# Substitutions in a minibinder against a MarR family regulator

The target is a MarR family winged helix-turn-helix transcriptional regulator from Enterobacterales.

Target sequence: MSVQISEVARSRKKIQMWVTVMMGRQHRRYRACADQRLAHLGVSSTLGWPLIMIGRHPVGIRHGKLSKELGIESPSLLRPVNQLINNGLVVREEDPTDKRAKILRLTEAGRDNSLRIEALLHELRDELFADLSDNELERFARFMECMGKRLDVHLSSLLTR

Starting binder sequence: SSFRAQIRQAANEARRIERLARNPRIRAAARALLAAIQALASEMYNFYNNEIDEGSPEYQREFRRLARRLDALSDQVDDLIIERYNSD

Folding the sequences together gives this model.
């Protein structure tokens, strides 16, 4: 019994390590698959993700908020946004509530493209989760939410000084 | 996640393994991976400074090539993390 207790502890520790490593690996692989699907639509990953995110804000979104939601620095977003404008998919306008600020919105063509990309990503997710029951998928989603909340607490304590 | 964040993360992990692994083969593998990651970082810096049209097929091909190499190096670092954990 004591050896079994020790083995369980080591097994749990190894499973925890495996899961955290695999989360990063599978996320990279998911993005690679998504990017390949976008490429078949003729949309680069550097353009497709900003396009989708702008589309989720029908009243418009400021450049700074867009960069935060995409998890990239504001200067890195300048070229993709300019390409989307040049391609007729996005417009840059003055924010009606603050003339010092600009907002980004989709054109009609941008909205059509964004909807096609969203549908393609949905197909990919359907394939990835095909073997999970609804209960299994919901349980995994709750696990992810729980871990996120614990990480938020930890990260907040590192930043408070 | 930008390439810069992923490069920094992979390099930091490789340095940690090189410094801390008890197995000299694992330390040597980590050192080689770190060198490859640093070479890729240099390549990516040059890529972003070349002012290639981001919508062009040339940009898309090179972007995907660099992304795949970074993912492969990240995966190799992950494998060393697991191998070190199992051997140390």
């Amino acid at each position: 019994m004591s050896v079994q207790i020790s083995e369980v502890a080591r097994s749990r520790k190894k499973i925890q390590m495996w899961v955290t490593v695999m989360m990063g690996r599978q996320h990279r692989r998911y993005r690679a698959c998504a990017d390949q699907r976008l490429a078949h639509l003729g949309v680069s990953s550097t353009l497709g993700w900003p396009l989708i995110m702008i589309g989720r804000h029908p009243v418009g979104i400021r450049h700074g908020k867009l960069s935060k939601e995409l998890g990239i620095e504001s200067p890195s977003l300048l070229r993709p946004v300019n390409q989307l404008i040049n391609n007729g998919l996005v417009v840059r306008e003055e924010d009606p509530t603050d003339k010092r600020a600009k907002i980004l919105r989709l054109t009609e063509a941008g909205r059509d493209n964004s909807l096609r990309i969203e549908a393609l990503l949905h197909e990919l997710r359907d394939e990835l989760f095909a073997d999970l029951s609804d209960n299994e998928l919901e349980r995994f989603a709750r696990f992810m939410e729980c871990m996120g909340k614990r990480l938020d607490v930890h990260l907040s304590s590192l930043l408070t000084r | 996640s930008s390439f810069r964040a992923q490069i920094r993360q992979a390099a930091n992990e490789a340095r940690r393994i090189e410094r801390l692994a008890r197995n000299p083969r694992i330390r040597a593998a980590a050192r080689a991976l770190l060198a490859a990651i640093q070479a890729l970082a240099s390549e990516m810096y040059n890529f972003y400074n070349n002012e290639i049209d981001e919508g062009s097929p040339e940009y898309q091909r090179e972007f995907r090539r660099l992304a795949r190499r970074l993912d492969a190096l990240s995966d190799q670092v992950d494998d060393l993390i697991i191998e070190r954990y199992n051997s140390d």

All structures and binding effects here are computed, not measured.

## D53L and E54D

Do these binder loop substitutions improve binding? The starting design has no reliable pose, so its contacts are unknown.

Prediction: No, binding stays about level. The variant also lacks a reliable pose, and the start remains the baseline.

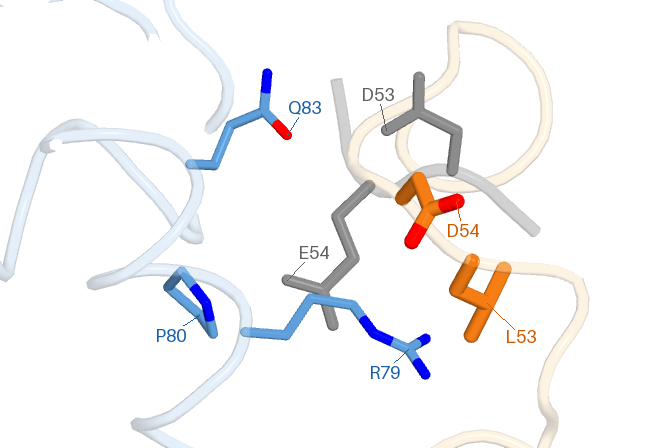
E54D and D53L near target R79, P80 and Q83, with old side chains gray, new ones orange and target residues blue. These views use one predicted model apiece and draw its polar contacts as dashes; a bond that most other predictions lack is treated as absent in the text.

## D71P and I82V

How does binding shift with these substitutions in binder helix 3, where contacts are likewise unknown?

Prediction: Downward. Proline may disrupt the helix, but there is no dependable pose to check.

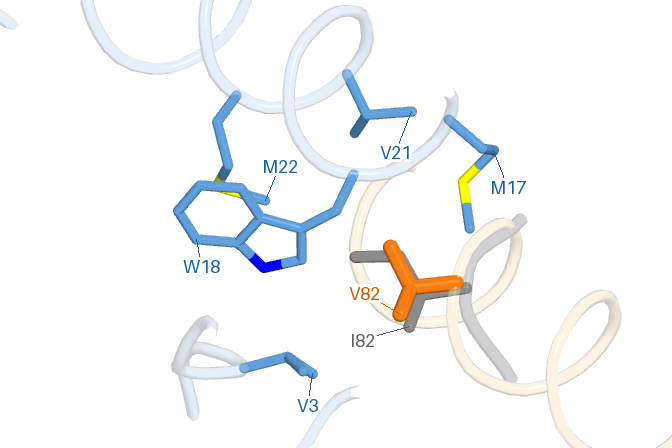
I82V near target M17, W18 and V21.

## R64K and I82K

Do lysines at these helix 3 positions, neither with known contacts, help or hurt?

Prediction: They hurt. With the pose still uncertain, contacts offer no explanation.

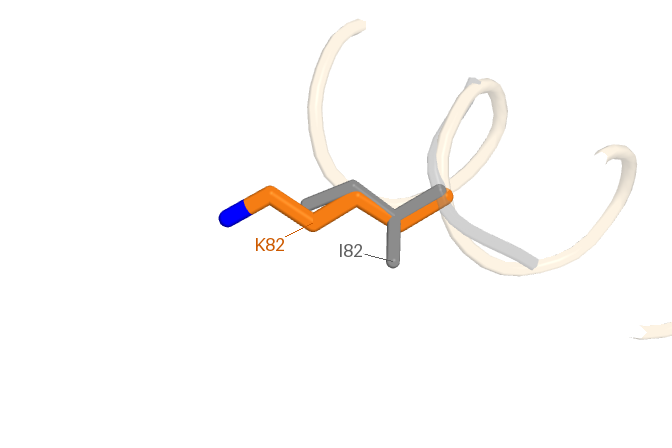
I82K, with the old binder laid onto the new pose.

## S2Y and Y48D

Does adding a ring near the binder's N-terminus and removing one from helix 2 improve binding? Neither old residue has known contacts.

Prediction: Yes, and this becomes the baseline. A credible pose appears, with binder Y2 against target T46, I72 and P80, hydrogen bonding to T46's backbone. D48 makes no consistent contact, though either substitution could be responsible.

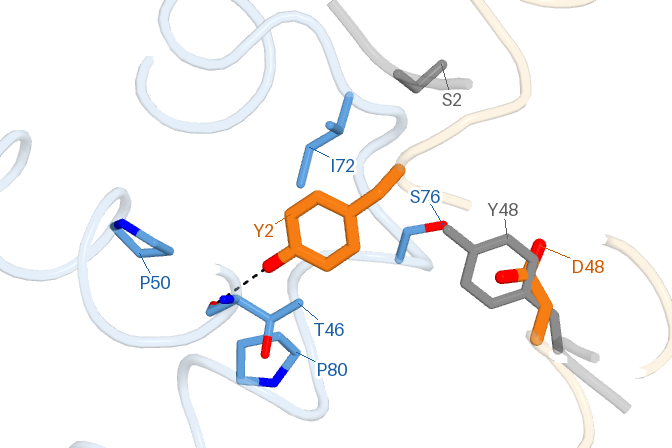
S2Y and Y48D near target T46, I72 and P80.

## E54T, R64F and D79Y

Binder E54 pairs with target R79 and bonds through its backbone to target S44. Binder R64 rests on target A39, and binder D79 pairs with target R25. How does replacing them shift binding?

Prediction: Sharply downward. The pose becomes unreliable, perhaps because acidic partners for the target's arginines disappear together.

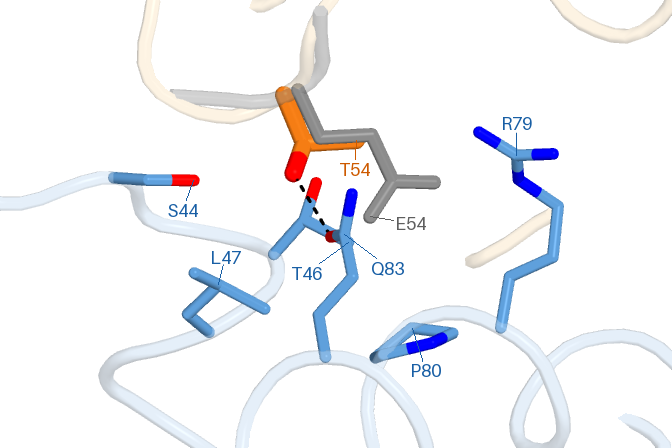
E54T near target S44, T46 and R79.

## D71Y and D78Y

Binder D71 grazes target R28 and A32, while D78 lies against target V21 and forms a salt bridge with R28. Do tyrosines help or hurt?

Prediction: They hurt badly, leaving no trustworthy pose. Losing D78's charge is a plausible cause.

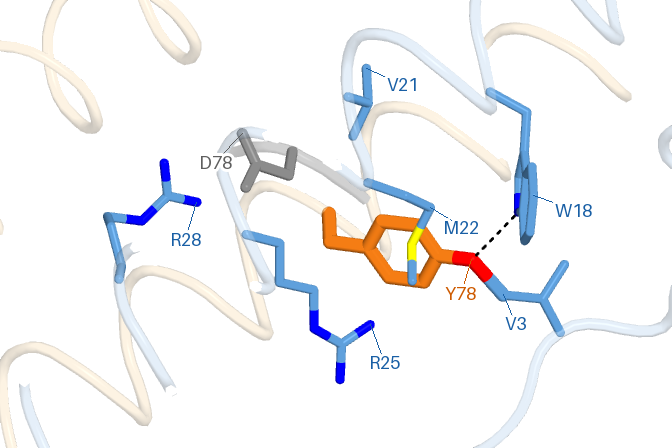
D78Y near target V21, R25 and R28.

## S74P and N86Q

Binder S74 rests against target R28, and N86 brushes target K14. Does this pair tighten binding?

Prediction: No, it is far worse and the pose is lost. Proline lacks a backbone NH and probably distorts helix 3.

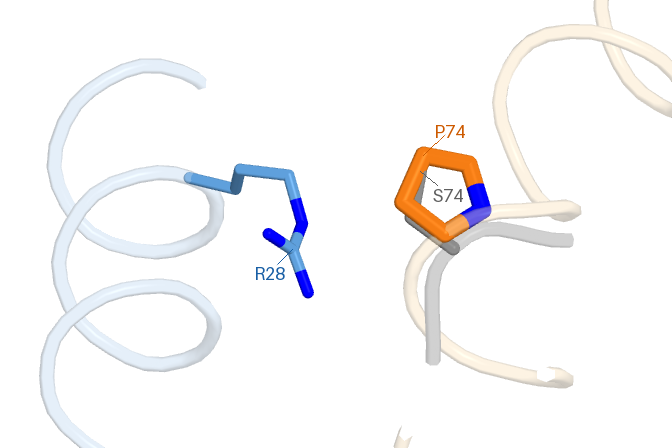
S74P beside target R28.

## I52L and E54L

Binder I52 bonds through its backbone to target R79. E54 has its salt bridge with R79 and backbone bond to target S44. Which way do leucines move binding?

Prediction: Strongly upward, giving a new baseline. Both backbone bonds survive, and L54 nestles among target T46, L47, R79, P80 and Q83. Burying this patch likely outweighs losing the salt bridge and binder Y2's hydrogen bond, although I52L may contribute.

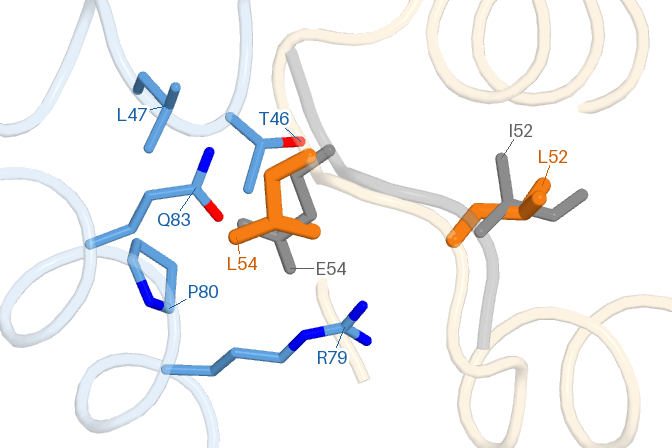
E54L and I52L near target T46, L47, R79 and P80.

## L52I and D53Q

Binder L52 holds the backbone bond to target R79, and D53 hydrogen bonds to target Q83. Are these substitutions helpful, harmful or neutral?

Prediction: Very harmful. Both new residues merely graze R79, and binder N50 and L54 lose backbone bonds too. Isoleucine supported the R79 bond earlier, so D53Q seems the likelier cause.

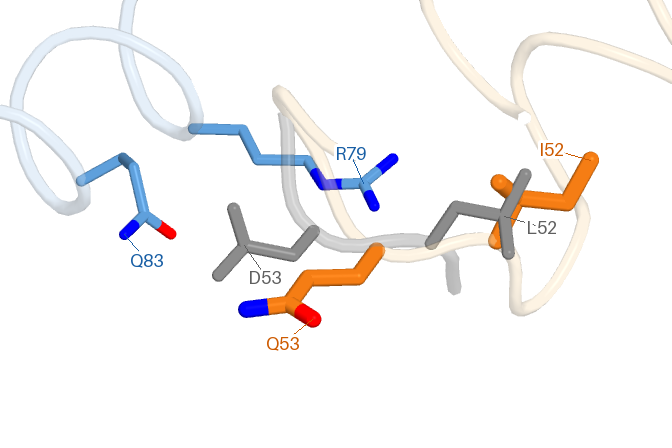
D53Q and L52I near target R79 and Q83.

## R4G and D78E

Binder R4 pairs with target E73, and D78 with target R25 and R28. Does this variant bind better?

Prediction: No, much worse, with no clear pose. Glutamate keeps the charge but may be too long, while glycine removes a salt bridge and could loosen helix 1.

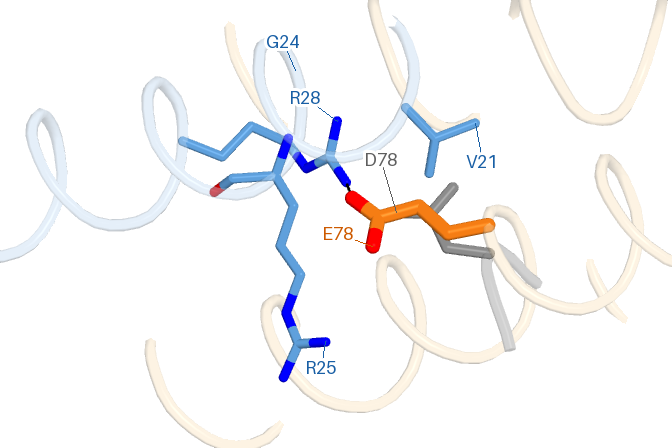
D78E near target V21, R25 and R28.

## L54Y and D78N

Binder L54 fills the patch around target L47 and P80, while D78 bridges target R25 and R28. How does binding respond?

Prediction: It falls steeply, and the pose becomes uncertain. Tyrosine may crowd the patch, and asparagine cannot form salt bridges.

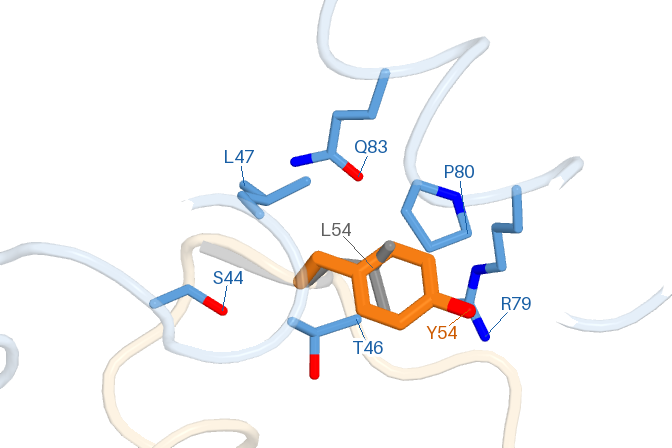
L54Y, laid onto the earlier pose, near target L47, R79 and P80.

## R4K and F63Y

Binder R4 pairs with target E73, and F63 only skims target D35, S45 and T46. Help, harm or neither?

Prediction: Help, and both are carried forward. K4 keeps the salt bridge, and Y63 settles against S45. Tyrosine's hydroxyl may suit these polar surroundings, though its effect is not isolated.

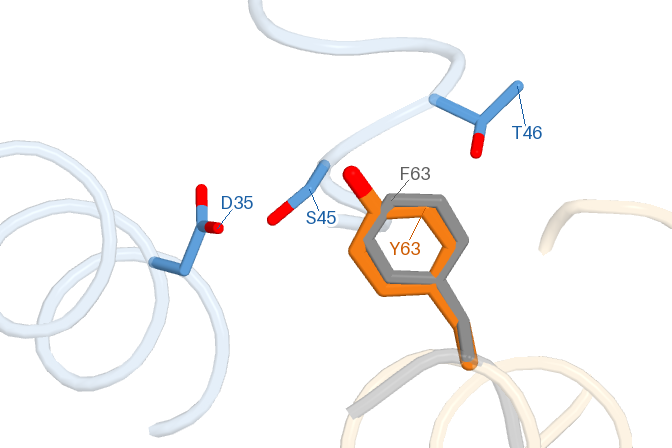
F63Y near target D35, S45 and T46.

## K4D, L54I and D78Q

Binder K4 pairs with target E73, L54 anchors the loop, and D78 bridges target R25 and R28. Do these substitutions strengthen binding?

Prediction: No, they weaken it greatly. D4 puts like charge beside E73, I54 loses backbone bonds to target S44 and Q83, and Q78 loses the salt bridges. Each could contribute.

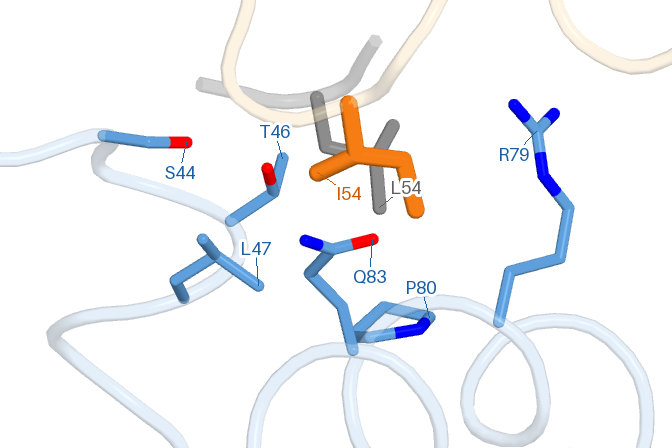
L54I near target S44, L47 and Q83.

## K4S, L54V and Y59Q

Binder Y59 leans on target T46 and hydrogen bonds to it. How does binding shift when it changes along with K4, partner of target E73, and the loop anchor L54?

Prediction: Downward. Q59 keeps the T46 contacts, but S4 forfeits the salt bridge, and V54 loses its backbone bonds and T46 contact. New bonds from binder D48 to target S76 and R79 apparently cannot compensate.

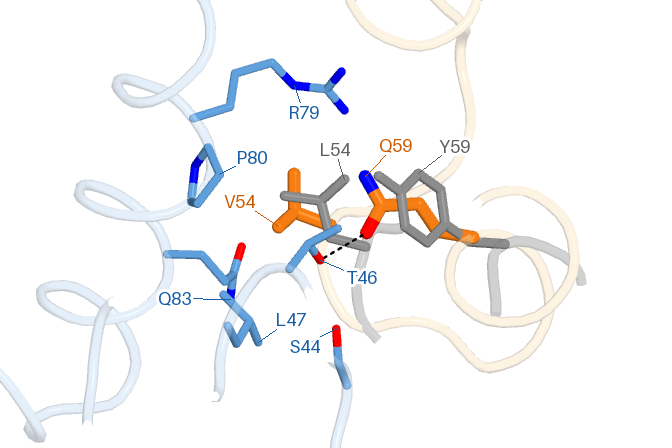
L54V and Y59Q near target S44, T46 and L47.

## Q60M, A67M and D71N

Binder Q60 touches target S44, A67 has no lasting contact, and D71 grazes target R28 and A32. Does this trio help or hurt?

Prediction: It helps and becomes the baseline. M60 stretches across target G42, V43 and S44, while M67 and N71 add no contacts. Methionine's flexible, nonpolar chain covering that loop is the likeliest reason.

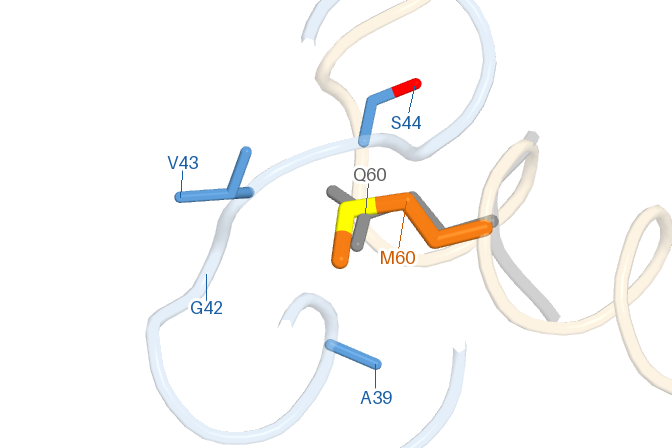
Q60M near target G42, V43 and S44.

## K4R and G55N

Binder K4 now only brushes target E73, and G55 skims target S44, L47 and Q83. Does this pair improve binding?

Prediction: No, it stays roughly level, and the baseline stands. N55 bonds to the backbone of target G42 and S44, but binder R64 leaves target A39, possibly offsetting the gain.

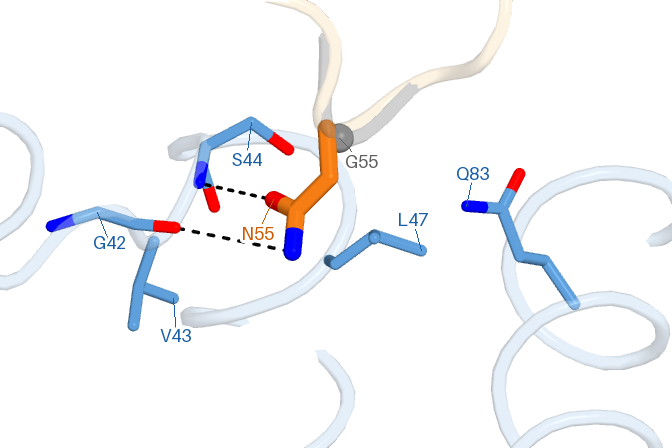
G55N near target G42, S44 and L47.

## Y2H and R64Q

Binder Y2 lies against target I72, and R64 against target A39. How does binding shift, if at all?

Prediction: It hardly moves, so neither is kept. H2 switches to target R31 and Q64 makes only glancing contacts, suggesting the old contacts are dispensable.

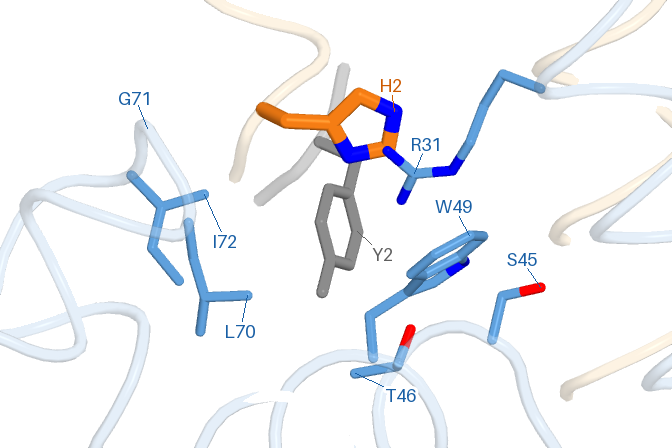
Y2H near target R31 and I72.

## Y59S and D78I

Binder Y59 bonds to target T46, and D78 contacts target V21, R25 and R28. Do these substitutions help or hurt?

Prediction: They hurt severely, and no dependable pose remains. Serine may fall short of T46, and isoleucine offers the arginines no countercharge.

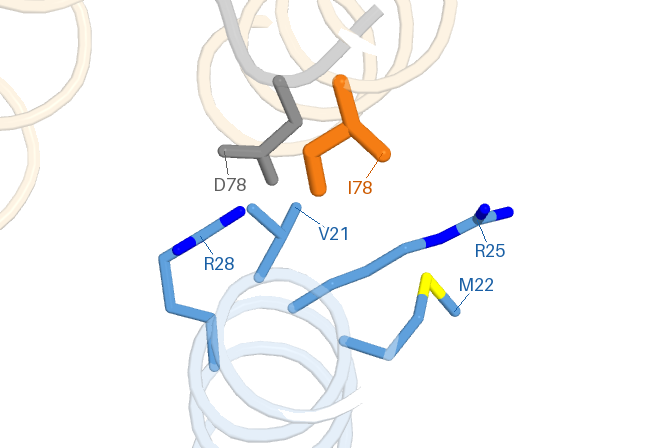
D78I near target V21, R25 and R28.

## What this target wants from a binder

The best design carries S2Y, R4K, Y48D, I52L, E54L, Q60M, F63Y, A67M and D71N. It has a confidently modelled interface and is predicted to bind far better than the start.

Final binder sequence: SYFKAQIRQAANEARRIERLARNPRIRAAARALLAAIQALASEMYNFDNNELDLGSPEYMREYRRLMRRLNALSDQVDDLIIERYNSD

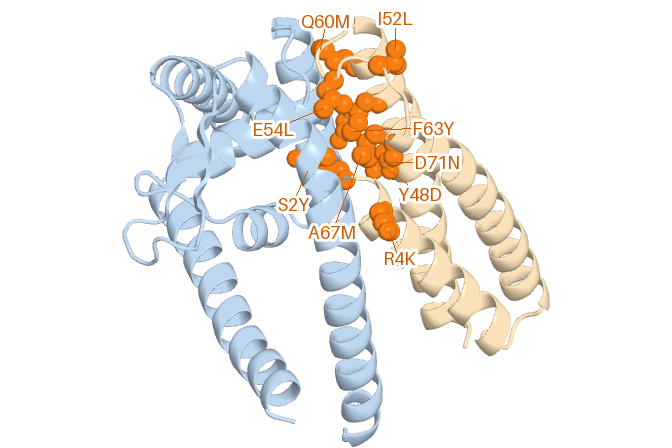
The final complex, with the target pale blue, the binder pale orange and substituted side chains as orange spheres.

The predictions favor leucine at binder position 54, set among target T46, L47, R79, P80 and Q83. Around it, binder N50 and L52 hydrogen bond to target R79, and D53 to target Q83.

Along binder helix 3, they favor aspartates at 75, 78 and 79, facing target R25 and R28. Larger side chains supply packing: binder Y59 on target T46, M60 on G42 to S44, Y63 on S45, and I82 and Y85 around M17. In helix 1, binder R8 provides a positive partner for target E73.

They disfavor prolines in helix 3, an acid at binder position 4, and tyrosine, isoleucine or valine in place of L54. Every variant replacing binder D78 fares far worse, even with glutamate. Because substitutions always come in groups, these preferences remain inferences.